User: How can an antibody hold a site where greasy strand residues lie among charged helices and polar loops? The target is a YebF family protein from Enterobacterales, and the binder is an Fv.

Target: MKIRKKLTFVIVFVLATYYIGNEIQAFVEGTGPSCDTLTYEQAMETISKDYLEYRMPRWDRDSEKLGTRSPVLSFDKENTQLSDVYFVPFKAEGTRGVISYFAIYDCKRGVVEYSVE

Starting binder: VH: EVQLQESGPSLVKPSQTLSLTCSVTGDSFEDQIWSWIRKFPGNKLEYMGYILYSGRTSYHPSLKSRISITRDTSKNQYYLQLNSVTTEDTATYYCASFLIHVWGAGTTVTVSS VL: DIVLTQSPATLSVTPGDSVSLSCRASQSVSKFLHWYQQKSHESPRLLIKYASELMSGIPSRFSGSGSGTDFTLSINSVETEDFGMYFCQQWNPNLRTFGGGTKLEIK

The two are predicted to dock like this:
């Protein structure tokens, strides 16, 4: 009786600490898919949507530089790198200019960030 | 157009924390990823890590336990903090853009008693 | 870590000579290898990205070649302003490393 209760407590404690550790890791790393399970085309589509629908409306500098809110995007598949994130070079071309970017797509967190080349 | 300038102490004692500032002037702080690189005596270069505008960082694995890169978007500045320095951390420290095609002038930090 | 070995460590030449600088990686870096020049008292300058793509404003006498583990920077007809240090750098989102450098000096 006492031995079974002590073993049950140890098993429950071990399972609880394992579960809590997994929840913390999921919160920190995000819950989206690993980037290596996504195709380049899926990553490009996500980046295109994020740029046109999220960055452009919130970041007037791009539309001012480009002269449009609907630039033509051209992605550089050949120079794209995949690790724990997608690093994707692309150009946004508008009526007044072109901006050359790297997109950093964190697939697990579902966020895209940008750097000018 | 974009200009980078490092600032901070030129001498730090062993076991202390090295703290440097990179001031970004010119067009677009928010459009770039910013890096720290150092050059040791003997011309060896080491990429230390980078920071995104969002504050997300990536660090060289050998430094991960003692490096911190942060930024203040209201001041157009980003910062390097390196804890527990030794004489082996004596180097010229550069801030630079992500592709490392725009560099600051560099600041030399000596770690010595 | 990916180790980049540059050779020779020092290369002494006369202006007008054509030279090749070597960078060898301990494991494949595909084409993600960059070349930098650093002259005395200056910050490094990116010459070539992605093994062979010459940066805007860099003279056409500079060229890069290679893929995988073996890379070459070539300077056709060295000029006096070309003397200085040359570094290769492998570029990876998770880890970037530099070679030890080649010093190009006047004979």
């Amino acid at each position: 009786m006492k031995i079974r209760k002590k073993l049950t407590f140890v098993i429950v404690f071990v399972l609880a600490t394992y579960y809590i550790g997994n929840e913390i890791q999921a919160f920190v790393e995000g819950t989206g898919p690993s980037c290596d399970t996504l195709t380049y085309e899926q990553a490009m589509e996500t980046i295109s949507k994020d740029y046109l629908e999220y960055r452009m409306p919130r970041w007037d500098r791009d539309s001012e530089k480009l002269g449009t809110r609907s630039p033509v995007l051209s992605f550089d598949k050949e120079n794209t790198q995949l690790s724990d994130v997608y690093f994707v070079p692309f150009k946004a071309e508008g009526t007044r200019g072109v901006i050359s970017y790297f997109a950093i797509y964190d697939c697990k967190r579902g966020v895209v960030e940008y750097s000018v080349e | 157009e974009v200009q980078l300038q490092e600032s901070g102490p030129s001498l730090v004692k062993p076991s202390q924390t090295l703290s440097l500032t990179c001031s970004v002037t010119g067009d677009s702080f928010e459009d770039q990823i910013w890096s720290w690189i150092r050059k040791f005596p003997g011309n060896k270069l080491e990429y230390m890590g980078y920071i995104l505008y969002s504050g997300r960082t990536s660090y060289h694995p050998s430094l991960k336990s003692r490096i911190s890169i942060t930024r203040d978007t209201s001041k157009n500045q980003y910062y390097l903090q390196l804890n527990s320095v030794t004489t082996e951390d004596t180097a010229t420290y550069y801030c630079a853009s992500f592709l490392i095609h725009v560099w600051g002038a560099g600041t030399t930090v000596t770690v010595s008693s | 870590d990916i180790v980049l070995t540059q050779s020779p460590a020092t290369l002494s030449v006369t202006p007008g000579d054509s030279v090749s600088l070597s960078c060898r990686a301990s494991q494949s870096v595909s084409k993600f290898l960059h070349w930098y020049q650093q002259k005395s008292h200056e910050s490094p300058r990116l010459l070539i990205k992605y093994a062979s793509e010459l940066m805007s404003g860099i003279p056409s006498r500079f060229s890069g070649s290679g893929s995988g583990t073996d890379f070459t920077l070539s300077i056709n007809s060295v000029e006096t302003e070309d003397f200085g240090m040359y570094f290769c750098q492998q570029w990876n989102p998770n880890l970037r490393t530099f070679g030890g450098g080649t010093k190009l000096e006047i004979k």

Advisor: It has to cover nonpolar surface while leaving nearby charges a partner or access to water. All structures and binding effects here are computed predictions, not laboratory measurements. H: and L: mark the binder's heavy and light chains, target residues have no prefix, and numbering is sequential along each chain. Each round modifies the parent, the best design so far.

User: Does H:Glu30Asp/H:Tyr53Ser/L:Asn94Ser improve affinity?

Advisor: No, predicted affinity is steady, so the parent stays. Both heavy-chain positions stop packing against Trp59, while H:Asp30 forms a salt bridge with Arg61 and L:Ser94 hydrogen-bonds to Asp84. The polar gains may offset the lost packing.

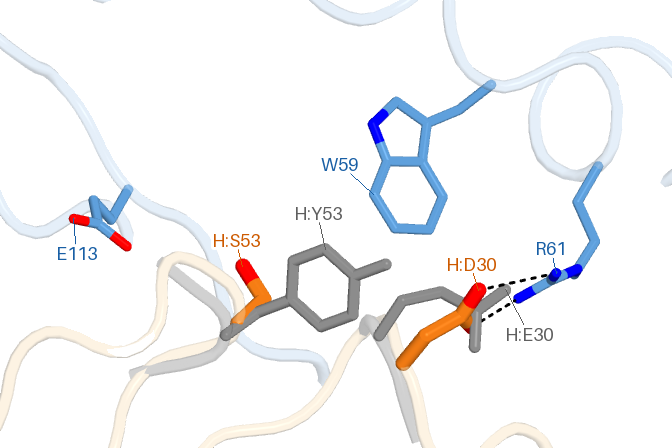
H:Glu30Asp/H:Tyr53Ser near Trp59, Arg61 and Glu113, with old side chains gray, new ones orange and target residues blue. Here and below, any dashes link polar atoms that lie close in one sampled model; the text goes by what most predictions agree on, which may be fewer bonds.

User: H:Gln32Val/H:Ile33Leu/H:Phe98Val would impair recognition. True?

Advisor: True, modelled recognition suffers. H:Leu33 keeps the backbone hydrogen bond to Ser115 but loses isoleucine's packing against Ile104 and Ser115. H:Val32 only grazes Val116, and H:Val98 no longer reaches Phe87. Any of these losses could contribute.

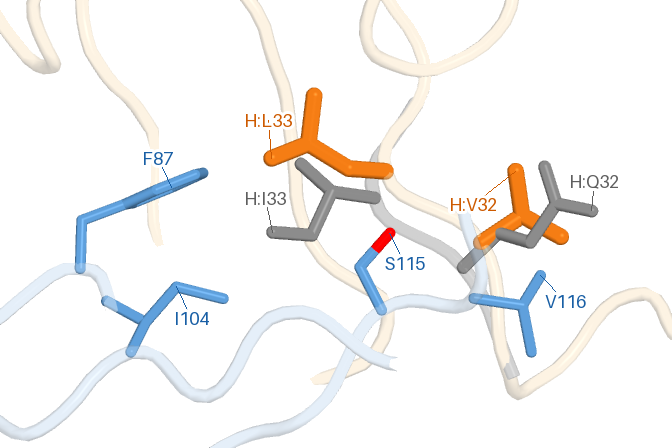
H:Gln32Val/H:Ile33Leu with Phe87, Ile104, Ser115 and Val116.

User: Does H:Gln32Tyr/H:Leu52Ala/L:Trp91Phe weaken or strengthen the grip?

Advisor: It strengthens the predicted grip, and this becomes the parent. H:Tyr32 lies against Val116 and H:Ala52 against Glu113, like their predecessors. L:Phe91 keeps its Phe87 contact and backbone hydrogen bond to Gln81, but stops packing on Gln81. L:Pro93 trades Gln81 for Val85. These modest shifts single out no swap.

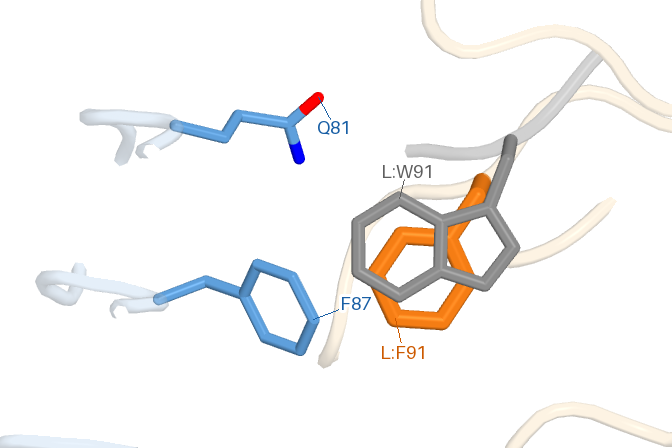
L:Trp91Phe beside Gln81 and Phe87.

User: Identify the impact of H:Glu30Asp/H:Tyr32Ser/H:Phe98Ala on binding strength.

Advisor: Computed strength falls sharply. H:Ala98 gives up the ring's contacts with Phe87, Phe102 and Ile104, and H:Ser32 exchanges Val116 packing for a hydrogen bond to Ser115. H:Asp30 gains a salt bridge to Arg61, apparently too little to replace two aromatic side chains.

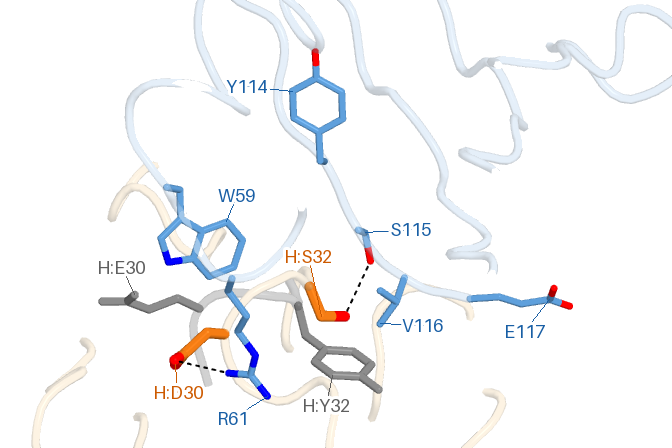
H:Glu30Asp/H:Tyr32Ser with Trp59, Arg61, Ser115 and Val116.

User: Does L:Pro93Lys improve affinity?

Advisor: No, predicted affinity drops. Proline rests against Val85 and Phe87, whereas lysine lies on Ser83, and L:Phe91 also loses Phe87. A compact, rigid ring probably suits this nonpolar spot better than a flexible, charged chain.

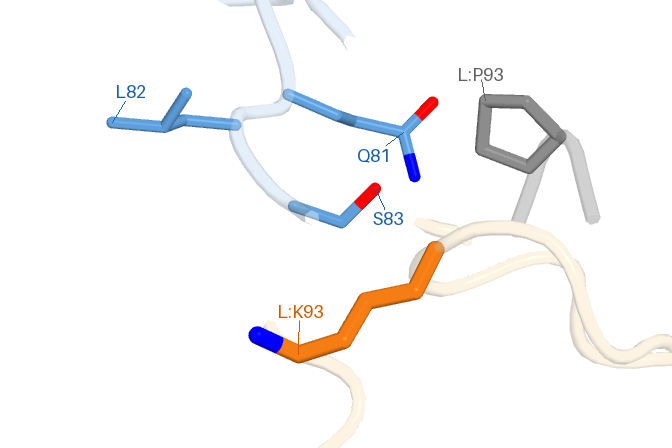
L:Pro93Lys near Gln81, Leu82 and Ser83, with the old binder overlaid on the new pose.

User: H:Leu99Phe would impair recognition. True?

Advisor: Not true; modelled recognition holds steady. Both side chains pack against Phe87 and Phe102, so the ring finds no new partner. The parent keeps leucine.

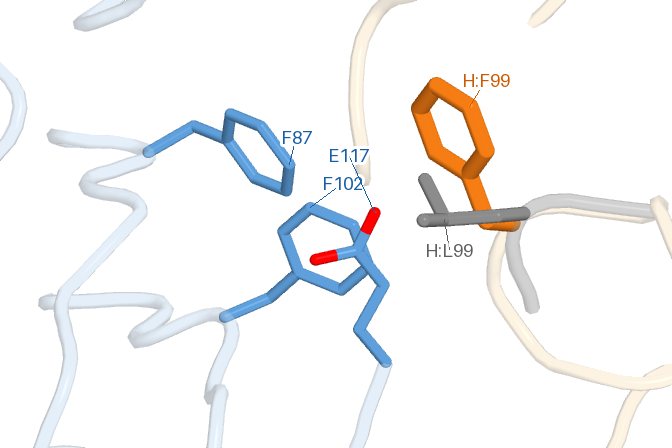
H:Leu99Phe with Phe87, Phe102 and Glu117.

User: Does L:Phe91Leu weaken or strengthen the grip?

Advisor: Neither, the predicted grip is essentially unchanged. Leucine only brushes Gln81, losing the backbone hydrogen bond there and the Phe87 packing. The contacts don't explain why this is tolerated. Phenylalanine stays.

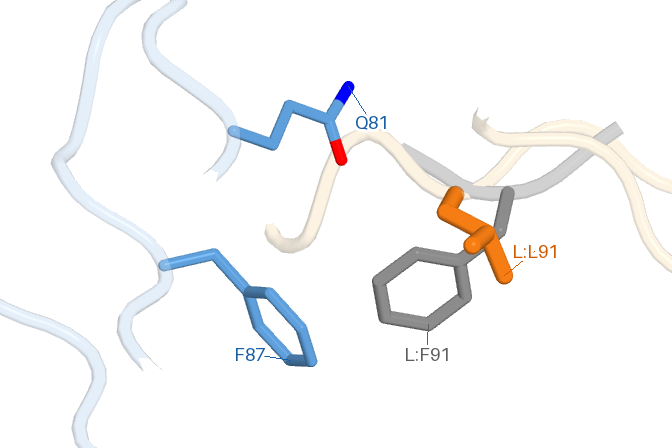
L:Phe91Leu beside Gln81 and Phe87.

User: Identify the impact of H:Asp31Leu on binding strength.

Advisor: Computed strength increases, giving a new parent. Aspartate forms salt bridges with Arg55, Arg61 and Lys65, but sits near the like charge of Asp62. Leucine packs against Arg61 and Lys65 while preserving both the packing and the backbone hydrogen bond with Val116. Arginine and lysine have long hydrocarbon stems, and covering them may pay better than stripping water from a carboxylate beside another acid.

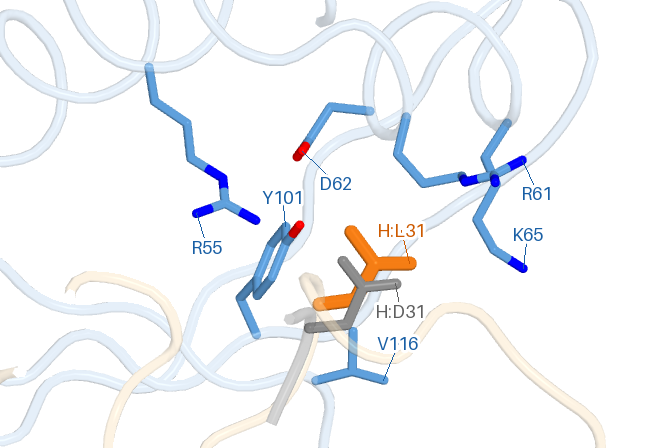
H:Asp31Leu among Arg55, Arg61, Asp62, Lys65 and Val116.

User: Does H:Leu31Met/H:Ile33Ser/H:Tyr50Phe improve affinity?

Advisor: No, predicted affinity drops steeply. H:Ser33 gains a hydrogen bond to the Tyr114 backbone but abandons packing against Ile104, Tyr114 and Ser115. H:Met31 trades Arg61 for Ile99, and H:Phe50 loses a faint touch on Ile104. Uncovering the strands is a plausible cause, though these swaps aren't separated.

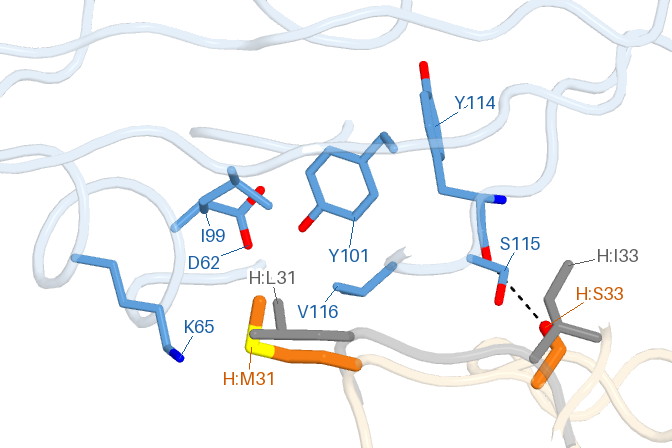
H:Leu31Met/H:Ile33Ser with Lys65, Ile99, Tyr114, Ser115 and Val116.

User: H:Ile33Val would impair recognition. True?

Advisor: True, modelled recognition is impaired. Valine retains the packing and backbone hydrogen bond with Ser115 but loses Ile104 and Tyr114. Isoleucine's extra carbon seems to supply the reach, and since leucine also misses Ile104, the branching pattern probably matters too.

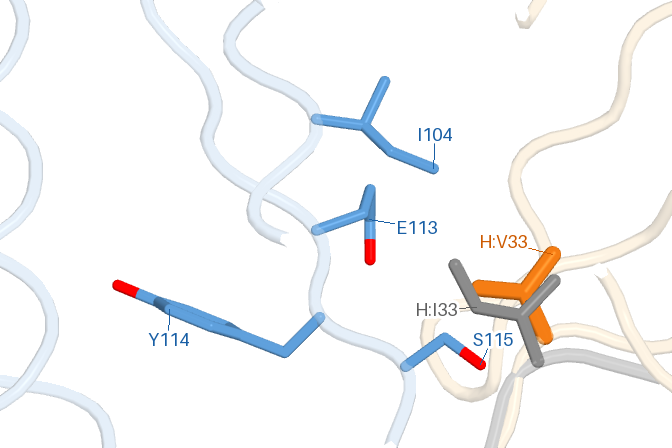
H:Ile33Val beside Ile104, Tyr114 and Ser115.

User: Does L:Asn92Asp weaken or strengthen the grip?

Advisor: Neither, the expected grip is about the same. Asparagine skims Gln81, Ser83 and Asp84, while aspartate hydrogen-bonds to Ser83. That bond may merely replace one with water.

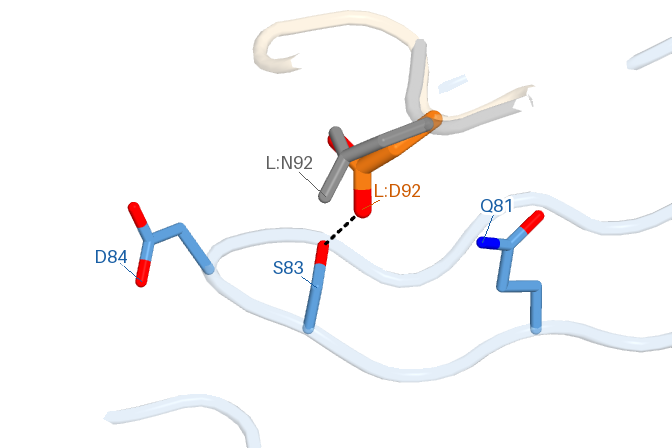
L:Asn92Asp near Gln81, Ser83 and Asp84.

User: Identify the impact of L:Asn92Lys on binding strength.

Advisor: Computed strength is essentially unaffected. Lysine only grazes Gln81 and forms no salt bridge with Asp84. With either charge tolerated, this position looks peripheral, and asparagine stays.

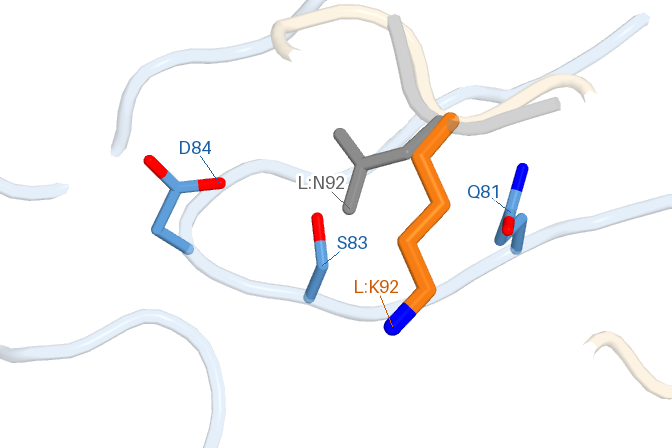
L:Asn92Lys near Gln81, Ser83 and Asp84.

User: Does H:Leu99Ile/L:Phe32Leu/L:Lys49Tyr improve affinity?

Advisor: No, predicted affinity is far lower. L:Tyr49 cannot keep lysine's salt bridge to Glu117, and L:Leu32 trades Asn79 for Phe87. H:Ile99 holds Phe102 and adds Glu117. Elsewhere, H:Asp27 loses its salt bridge to Lys65, and L:Lys31 its hydrogen bond to the Glu78 backbone. The broken polar links may be responsible, but no single swap can be blamed.

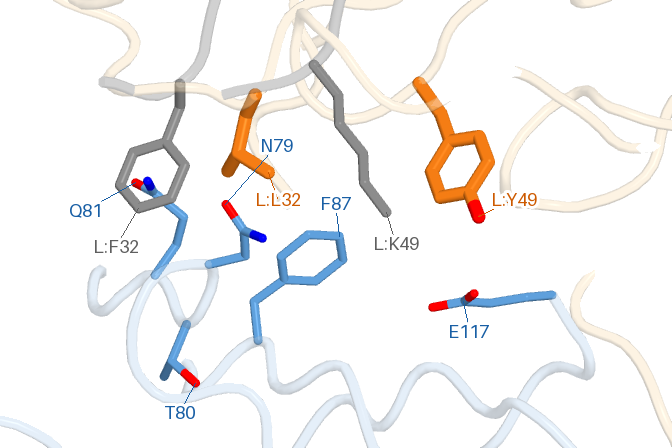
L:Phe32Leu/L:Lys49Tyr with Asn79, Gln81, Phe87 and Glu117.

User: H:Ile33Val/L:Ser30Glu/L:Asn92Asp would impair recognition. True?

Advisor: Not true; modelled recognition stays level, and the parent stands. H:Val33 again loses Ile104 and Tyr114. L:Glu30, like serine, makes no lasting contact, and L:Asp92 bonds to Ser83 near the like-charged Asp84. Nothing here clearly explains why valine's penalty disappears, which makes that penalty less certain.

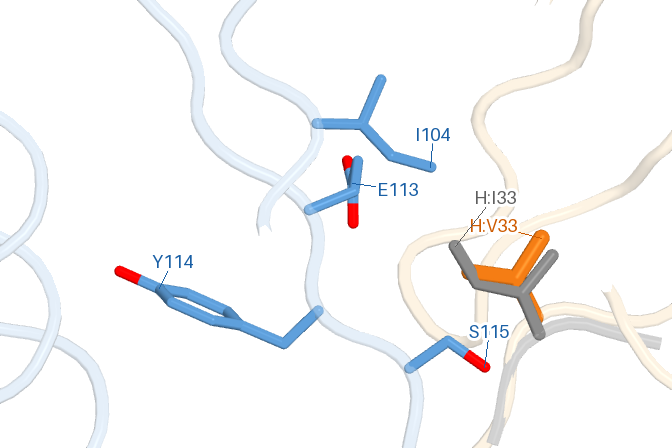
H:Ile33Val with Ile104, Glu113, Tyr114 and Ser115.

User: Does H:Tyr32Gln weaken or strengthen the grip?

Advisor: It weakens the predicted grip. Glutamine still lies against Val116, but H:Leu31 stops packing there, L:Pro93 trades Val85 for Gln81, and L:Lys31 loses its bond to the Glu78 backbone. This reversion isolates tyrosine's benefit in the current parent, perhaps from steadying the surrounding fit.

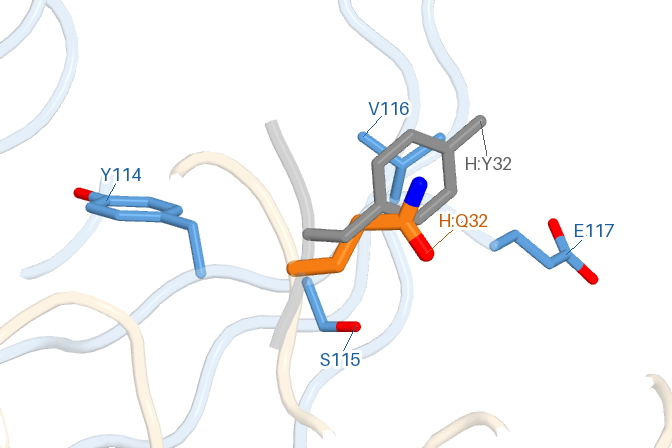
H:Tyr32Gln beside Ser115, Val116 and Glu117.

User: Which design is best overall?

Advisor: The one carrying H:Asp31Leu/H:Gln32Tyr/H:Leu52Ala/L:Trp91Phe, from rounds three and eight. It is predicted to bind far better than the start, with moderate confidence in the modelled interface.

Final binder: VH: EVQLQESGPSLVKPSQTLSLTCSVTGDSFELYIWSWIRKFPGNKLEYMGYIAYSGRTSYHPSLKSRISITRDTSKNQYYLQLNSVTTEDTATYYCASFLIHVWGAGTTVTVSS VL: DIVLTQSPATLSVTPGDSVSLSCRASQSVSKFLHWYQQKSHESPRLLIKYASELMSGIPSRFSGSGSGTDFTLSINSVETEDFGMYFCQQFNPNLRTFGGGTKLEIK

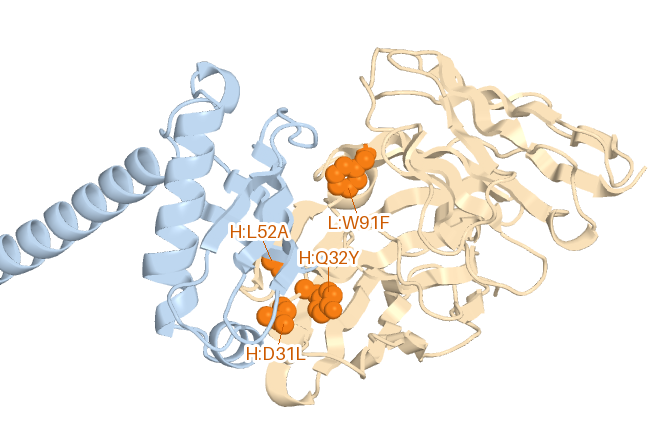
The final complex, with the target pale blue, the binder pale orange and changed side chains as orange spheres.

User: What does this target want from a binder?

Advisor: The predictions favor a well-packed first heavy-chain loop with backbone hydrogen bonds to Ser115 and Val116. That means nonpolar H:Leu31 against Arg61, Lys65 and Val116, aromatic H:Tyr32 on Val116, and probably H:Ile33 reaching Ile104 and Tyr114. They also favor compact L:Pro93 against Val85 and Phe87.

Grouped swaps suggest keeping aromatic H:Phe98 over Phe87 and Ile104, L:Phe32 on Asn79, and positive L:Lys49 beside Glu117. There is more latitude at H:Leu99, L:Phe91 and L:Asn92. The predictions disfavor shrinking the central nonpolar side chains, putting lysine in place of L:Pro93, or returning H:Leu31 to aspartate, despite the salt bridges it offers.